Target, a DUF4326 domain-containing protein from Streptomycetaceae: MPVRLRGSRLTAETLSKGCVYVGQGSPYANPFRPGTPSASFPGTSMTAEEAVDLFAATLRGPVGRRYAERFATRLRGLDLVCTCPLDVPCHAGVLLRLANESPLGRPETPGSTHYLEGTTR

Starting nanobody binder, numbered sequentially along its chain: EVQLLESGGGEVQPGGSLRLSCAASGFTISDHLLSWYRQAPGKQREWVSTIGAWGRIGYAESVKGRFTISRDNAKNTLYLQMSSLRAEDTAVYYCAKLDVDFGATYVPTESWGQGTLVTVKP

Structure prediction before any mutation:
């Protein structure tokens, strides 16, 4: 099962096979950044959870569905590399689910997803 | 098709309580950021409360301590429990699903319901 890995673009390039970098600067990057002002919770800062929820929401929209289909095809079966700590929610979890599972829903916490190969209990 | 149907509004005396419901269809509410908004006559729609997919809850300062947002995932329904109601709470209350599309353009959709009127008598 494909898994979420912590690393940089260089990490993904060094591993070469079976993984893709999905962090900032990639075509798969999450445009929603934790710590910026939250539109969903006015007067607060965006959390990692909110950023992931908004990323998933963009892929359910009319334009986003086309990208979601393309992303699913390109990422199927590949480990996904991002700089986020593995114990923090990350859009890489959304991409793993999209590429290897059913239609988009709320990502599980990092320790509870059945589609992360590297998850130990 | 996404639909949201608000209910539970009515007339109450100051200090009274009401529970608003928002029945959702066409999507799973546990996967989304859901909000309540309200609009008094002649005013712009204002944010009341949001519940996130991970369970984060926020309230506007004017309702904090008096209103409680919740959801029942089995019934696919969002709630707003209102207590200690005041004249200034008189408004049409709307539930909303927050939608954005790829490309970073936020576009509110027709995911808003028709609203439910809450009137707090003087």
């Amino acid at each position: 099962m494909p898994v979420r890995l912590r690393g940089s673009r260089l990490t993904a390039e060094t591993l070469s096979k079976g993984c893709v970098y999905v962090g900032q600067g990639s075509p798969y990057a999450n445009p929603f950044r934790p710590g910026t002002p939250s539109a969903s919770f006015p007067g607060t800062s965006m959390t990692a959870e909110e950023a992931v929820d908004l990323f998933a929401a963009t892929l359910r929209g009319p334009v986003g569905r086309r990208y979601a289909e393309r992303f699913a095809t390109r990422l199927r079966g590949l480990d996904l590399v991002c700089t986020c700590p593995l114990d923090v929610p990350c859009h890489a979890g959304v991409l793993l689910r999209l590429a290897n599972e059913s239609p988009l829903g709320r990502p599980e916490t990092p320790g509870s997803t059945h589609y992360l190969e590297g998850t130990t209990r | 098709e996404v639909q949201l149907l608000e209910s539970g509004g009515g007339e109450v005396q100051p200090g009274g309580s009401l529970r608003l419901s928002c029945a959702a269809s066409g999507f799973t509410i546990s996967d989304h950021l859901l909000s309540w908004y309200r609009q008094a006559p002649g005013k712009q729609r204002e944010w009341v409360s949001t519940i996130g997919a991970w369970g984060r809850i926020g309230y506007a300062e004017s309702v904090k301590g008096r209103f409680t947002i919740s959801r029942d995932n089995a019934k696919n329904t969002l709630y707003l429990q209102m207590s200690s109601l005041r004249a200034e709470d008189t408004a049409v209350y709307y539930c909303a699903k927050l939608d954005v599309d790829f490309g970073a353009t936020y576009v509110p959709t027709e995911s808003w319901g028709q609203g439910t009127l809450v009137t707090v008598k003087p």

All structures and binding effects described here are predicted by computation, and none has been measured.

## Trial 1: binder positions 53 and 102

What happens when the binder's Ala53 changes to Thr in CDR2 and Phe102 to Arg in CDR3?

Prediction: Binding is essentially unchanged. Thr53 adds a hydrogen bond to target Asp53, while Arg102 gives up the ring's packing against target Thr58, Gly64 and Tyr67, and the binder shifts. Gain and loss may offset each other. The starting design remains the baseline.

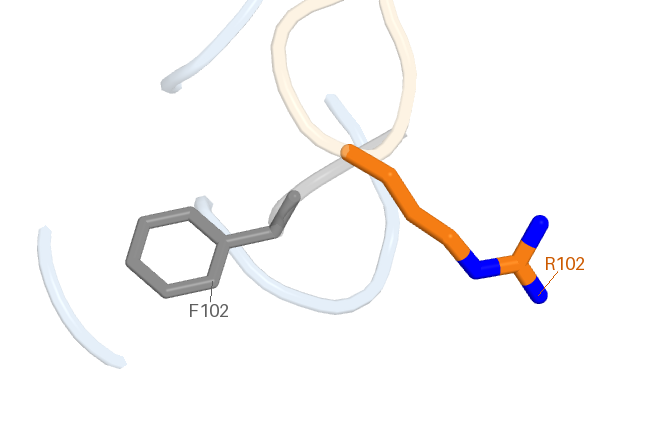
Phe102 to Arg, with the old binder overlaid on the new pose: old side chain gray, new one orange, and no target residue (otherwise blue) near enough to draw. The close-ups each come from a single predicted structure, whose polar contacts are dashed; the description keeps to bonds found in a majority of the models.

## Trial 2: binder positions 56 and 102

How does the binder fare with Arg56 to Trp in CDR2 and Phe102 to Thr in CDR3?

Prediction: Binding is reduced, and both mutations are dropped. Arg56 had formed a salt bridge with target Glu50 and a hydrogen bond with target Thr44. Tryptophan cannot supply that charge, nor threonine an aromatic surface, but the variant cannot be placed reliably, so the cause is uncertain.

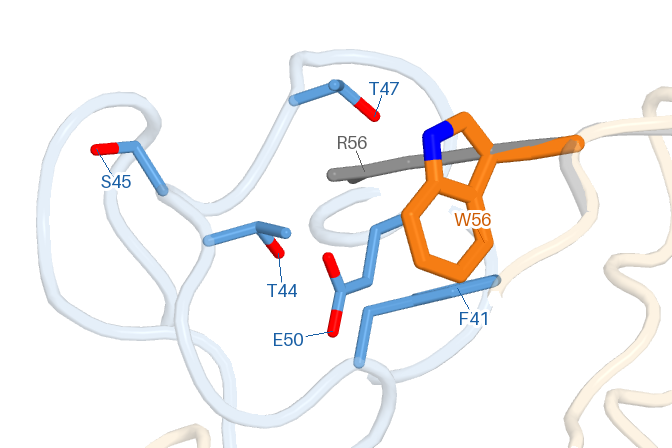
Arg56 to Trp, overlaid on the earlier pose, near target Phe41, Thr44, Thr47 and Glu50.

## Trial 3: binder positions 52 and 56

What if both mutations fall in CDR2, Gly52 to Leu and Arg56 to Thr?

Prediction: Binding is greatly improved. Where Gly52 only grazed target Phe41, Leu52 packs against target Phe41, Glu50, Asp53 and Leu54. Thr56 trades the salt bridge for backbone and side-chain hydrogen bonds to target Asp53, and in the shifted pose the backbone of binder Trp54 bonds to that aspartate too.

Filling space beside an aromatic ring and surrounding a carboxylate with hydrogen bonds could each help, though their shares cannot be separated. This pair becomes the baseline.

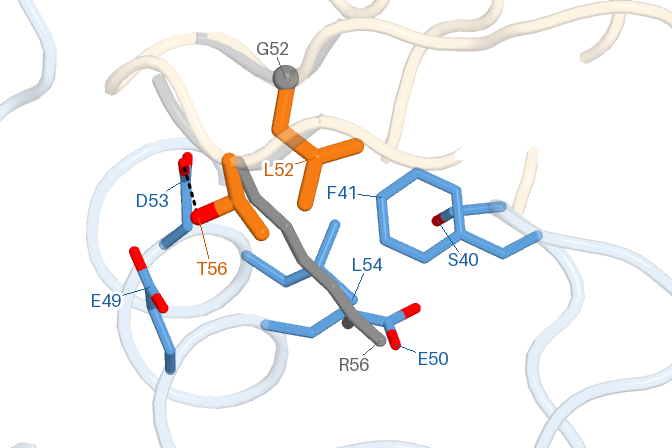
Gly52 to Leu and Arg56 to Thr, with the old binder overlaid on the new pose, beside target Phe41, Glu50, Asp53 and Leu54.

## Trial 4: binder positions 53 and 104

What comes of enlarging two binder alanines, Ala53 to Lys in CDR2 and Ala104 to Ile in CDR3?

Prediction: The pair sharply reduces binding, so the baseline stands. Lys53 meets target Ala57 but lacks alanine's backbone hydrogen bond to target Asp53. Ala104 sat against target Pro31 and Phe32, whereas Ile104 only brushes the latter. The pose shifts, suggesting that the added bulk fits poorly.

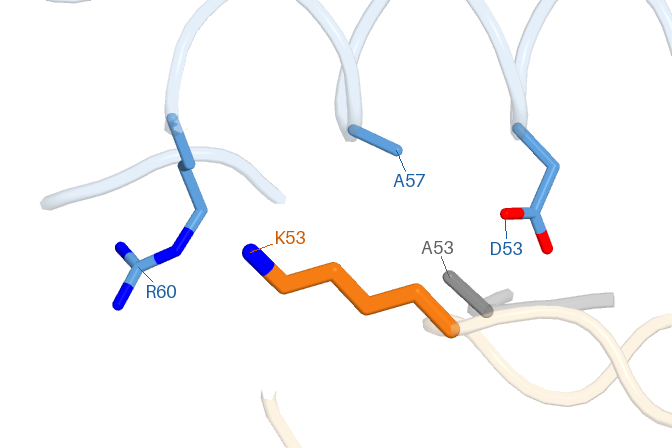
Ala53 to Lys, with target Asp53, Ala57 and Arg60.

## Trial 5: binder positions 54 and 56

How does CDR2 respond to two positive charges, Trp54 to Arg and Thr56 to Arg?

Prediction: Binding is greatly reduced, and neither mutation is kept. Trp54 had touched target Ala56, Val94, Leu104 and Leu116, a nonpolar group that probably suits arginine poorly. Thr56's hydroxyl, a partner for target Asp53, also disappears. No dependable pose shows where the arginines go.

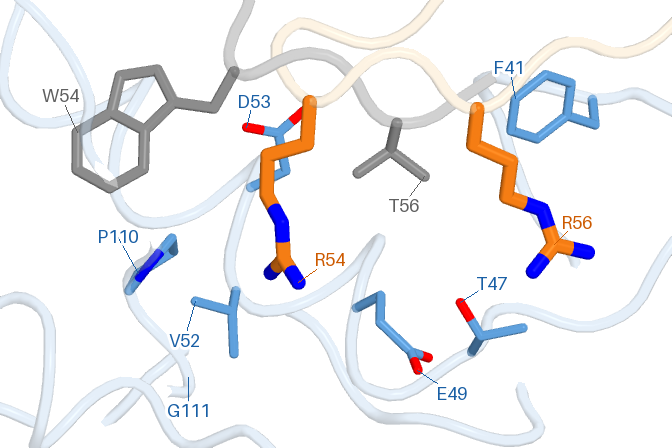
Trp54 to Arg and Thr56 to Arg, with target Phe41, Glu49, Val52 and Asp53.

## Trial 6: binder positions 54 and 106

What about a negative charge, Trp54 to Glu in CDR2, paired with Tyr106 to Arg in CDR3?

Prediction: A large reduction in binding leaves the baseline in place. Tyr106 had rested on target Phe32 and Ala39, so two packing rings are removed. Glu54 might also repel target Asp53, although the variant's placement is too uncertain to tell.

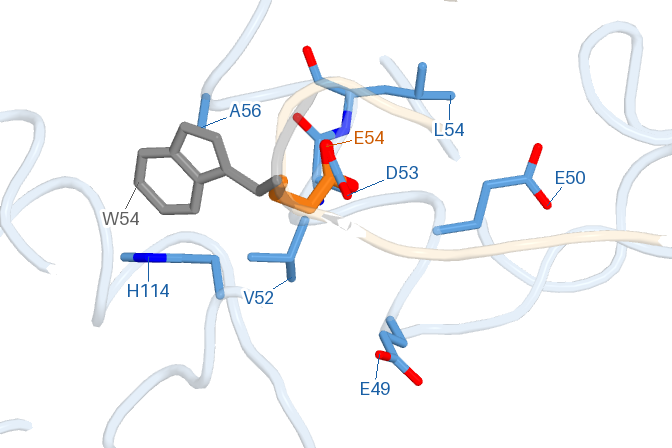
Trp54 to Glu, overlaid on the earlier pose, near target Glu49, Glu50, Asp53 and Ala56.

## Trial 7: binder positions 58 and 100

What follows from Gly58 to Arg in CDR2 and Val100 to Thr in CDR3?

Prediction: Binding is strongly reduced, and the pair is discarded. Gly58 lightly touched target Phe41, while Val100 nestled against target Phe32, Ala57 and Thr58. Arginine may crowd the first site, and threonine's hydroxyl may be unwelcome in the largely nonpolar second. There is no trustworthy pose to distinguish these explanations.

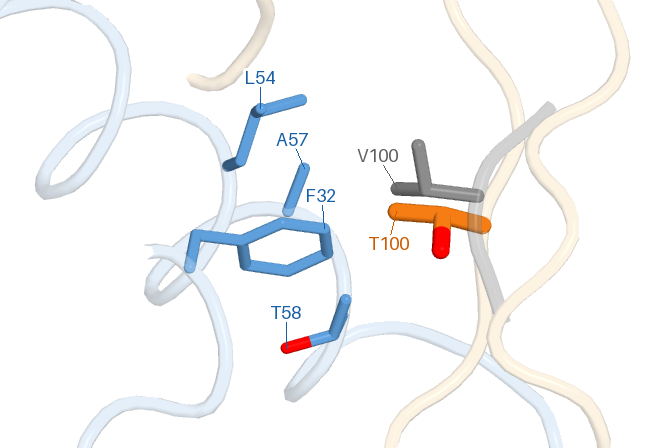
Val100 to Thr, with target Phe32, Leu54, Ala57 and Thr58.

## Trial 8: binder positions 100 and 104

How do larger hydrophobic residues fare in CDR3, with Val100 to Trp and Ala104 to Ile?

Prediction: They reduce binding, and the baseline holds. Of valine's partners, Trp100 retains only target Phe32, and Ile104 has no lasting contact. Binder Phe102 gains packing on target Thr58, apparently too little to compensate. Shape seems to matter here as well as hydrophobicity.

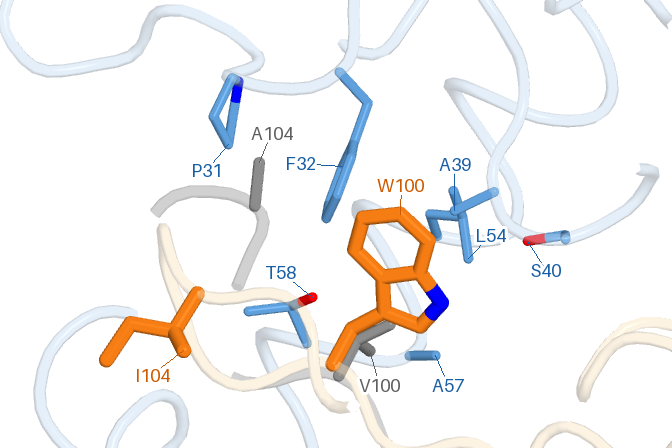
Val100 to Trp and Ala104 to Ile, with target Pro31, Phe32, Ala57 and Thr58.

## Trial 9: binder positions 30 and 54

What is the effect of Ser30 to Tyr in CDR1 with Trp54 to Lys in CDR2?

Prediction: Binding is greatly reduced, so neither carries forward. Tyr30 loses serine's faint contact with target Arg60, while Lys54 brings a like charge close to that arginine. The binder shifts, and its Ala53, Gly55 and Thr56 lose their backbone hydrogen bonds to target Asp53. Repulsion plausibly unsettles the loop.

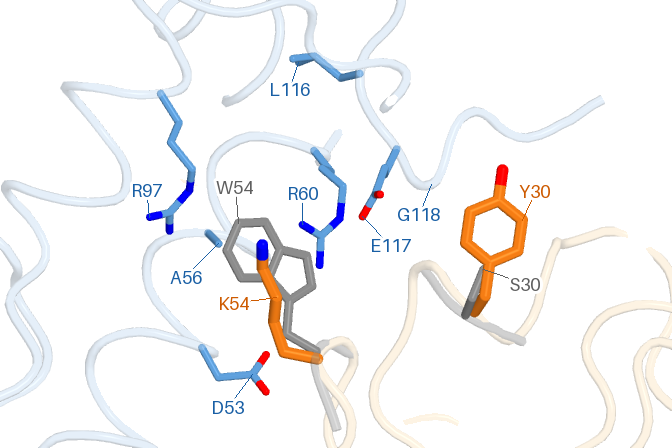
Trp54 to Lys and Ser30 to Tyr, with target Asp53, Ala56, Arg60 and Arg97.

## Trial 10: binder positions 50 and 104

What do two aromatic rings bring, with Thr50 to Tyr in CDR2 and Ala104 to Trp in CDR3?

Prediction: The result is much reduced binding, and the baseline stays. Tyr50 still touches target Phe41 but loses threonine's hydrogen bond to the backbone of target Ser40. Trp104 reaches target Phe32 and Thr58, but the binder docks differently, perhaps because the earlier arrangement cannot accommodate the rings.

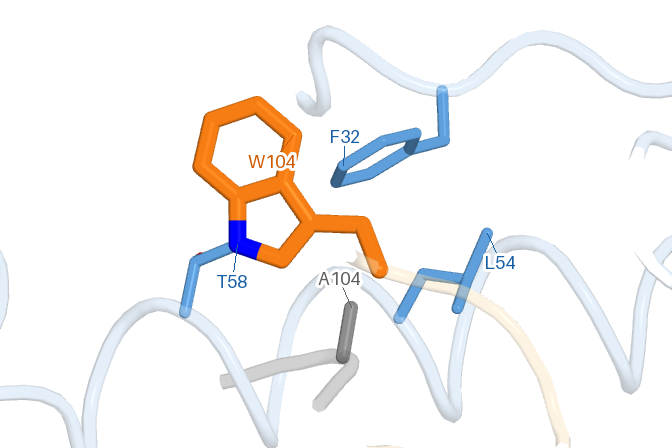
Ala104 to Trp, with the old binder overlaid on the new pose, beside target Phe32, Leu54 and Thr58.

## Trial 11: binder positions 54 and 100

Where do Trp54 to Leu in CDR2 and Val100 to Met in CDR3 lead?

Prediction: Binding is improved, and both mutations join the baseline. Binder Leu54 reaches less far than tryptophan but preserves the backbone hydrogen bond to target Asp53 and the packing on target Ala56. Met100 exchanges valine's partners for target Leu54, and binder Phe102 gains contact with target Pro31, Phe55 and Thr58. Flexible methionine may help CDR3 settle, though either mutation could account for the gain.

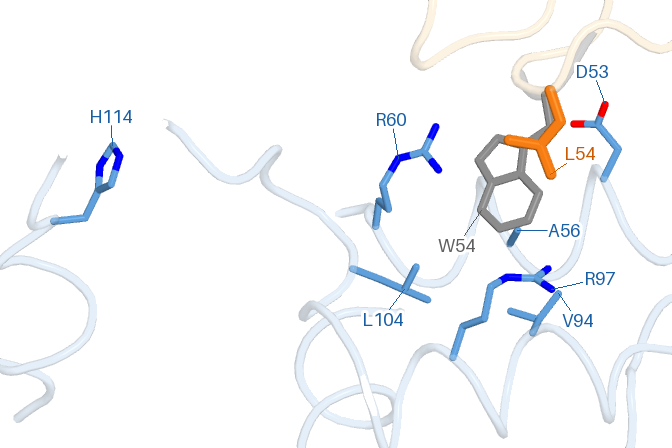
Trp54 to Leu, with target Asp53, Ala56, Arg60, Val94 and Leu104.

## Trial 12: binder positions 105 and 106

What if two CDR3 neighbors change, Thr105 to Gly and Tyr106 to Arg?

Prediction: Binding is sharply reduced, and both are set aside. Tyr106, which in this baseline leans on target Met46, gives way to an arginine with no stable partner. Binder position 105 makes no consistent contact either way, but glycine could loosen the loop. Lost packing and added flexibility may both contribute.

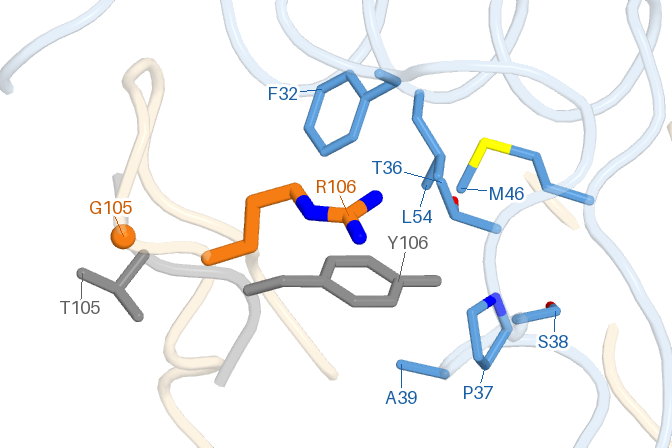
Tyr106 to Arg and Thr105 to Gly, with target Phe32, Pro37, Ala39 and Met46.

## Trial 13: binder positions 57 and 100

How does the binder respond to smaller side chains, Ile57 to Thr in CDR2 and Met100 to Ala in CDR3?

Prediction: Together they greatly reduce binding, so the baseline is retained. Binder position 57 just skims target Phe41 before and after. Ala100 scarcely reaches target Leu54, where methionine packed, making unfilled space the likelier explanation.

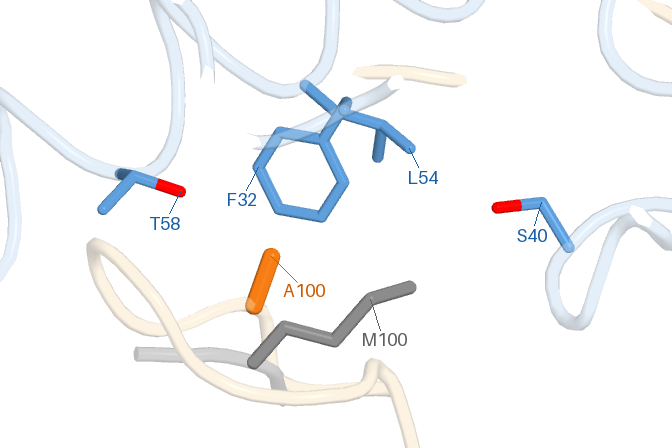
Met100 to Ala, with target Phe32, Ser40, Leu54 and Thr58.

## Trial 14: binder positions 98 and 100

What happens if Met100 to Ala comes instead with Leu98 to Asp, also in CDR3?

Prediction: Again binding is greatly reduced, and the pair is dropped. Asp98 loses leucine's marginal contact with target Ala39, and Ala100 once more only grazes the target. The repeat points toward methionine's importance, although the alanine is never tested alone.

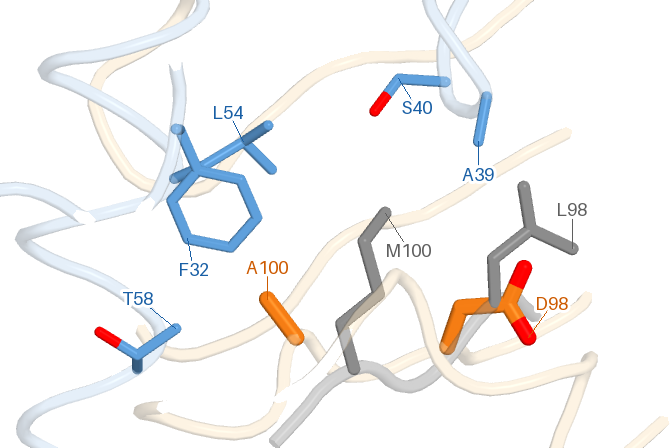
Met100 to Ala and Leu98 to Asp, with target Phe32, Ala39, Leu54 and Thr58.

## Trial 15: binder positions 53 and 102

What do Ala53 to Thr in CDR2 and Phe102 to Arg in CDR3 do on the current baseline?

Prediction: Binding stays about the same, and neither mutation is adopted. Thr53 adds a hydrogen bond to target Asp53 and touches target Ala57. Arg102 abandons a broad patch including target Phe55, Leu59, Tyr67 and Phe71. As the binder shifts, its Met100 and Tyr106 engage target Thr58. These gains may compensate, but the contacts do not fully explain why losing so much packing is tolerated.

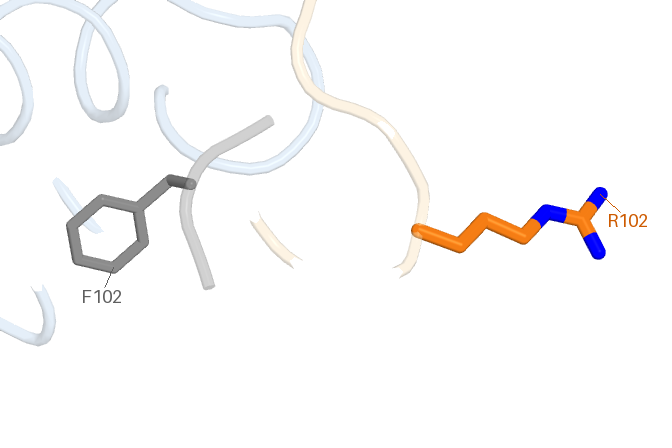
Phe102 to Arg, with the old binder overlaid on the new pose and no target residue near enough to draw.

## What this target wants

The best design comes from trial 11 and carries Gly52 to Leu, Trp54 to Leu, Arg56 to Thr and Val100 to Met. Its predicted binding is greatly improved over the start, with moderate confidence in the modelled interface.

Final sequence: EVQLLESGGGEVQPGGSLRLSCAASGFTISDHLLSWYRQAPGKQREWVSTILALGTIGYAESVKGRFTISRDNAKNTLYLQMSSLRAEDTAVYYCAKLDMDFGATYVPTESWGQGTLVTVKP

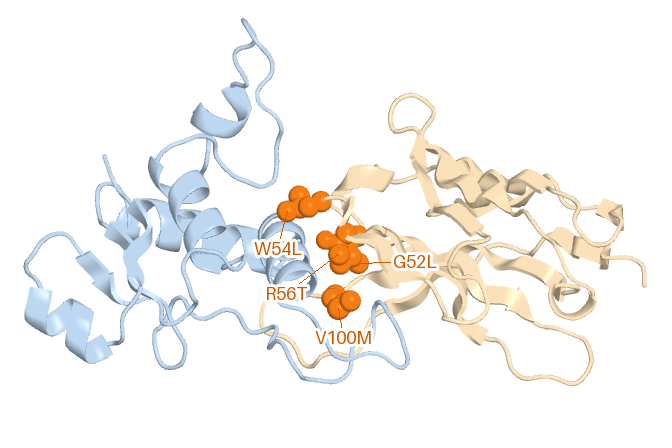
The final complex, with the target pale blue, the binder pale orange and side chains that differ from the start as orange spheres.

The predictions favor a CDR2 that grips target Asp53 through the backbone of binder residues 53 to 56 and the hydroxyl of binder Thr56. Binder Trp47, Thr50 and Leu52 pack around target Phe41, with the threonine also bonding to target Ser40. This suggests small polar side chains at binder positions 50 and 56, and hydrophobic ones at 52 and 54.

In CDR3, they favor a medium-sized nonpolar residue such as Met100 against target Leu54, a small Ala104, and an aromatic Tyr106 beside target Met46. Binder Phe102 covers a wide hydrophobic patch, though arginine is tolerated there alongside binder Thr53.

Because mutations always come in pairs, single-position lessons remain inferences. With that caution, the predictions argue against either charge at binder position 54, bulky residues at 50, 56 or 104, lysine at 53, arginine at 106, and a tiny, polar or oversized side chain at 100.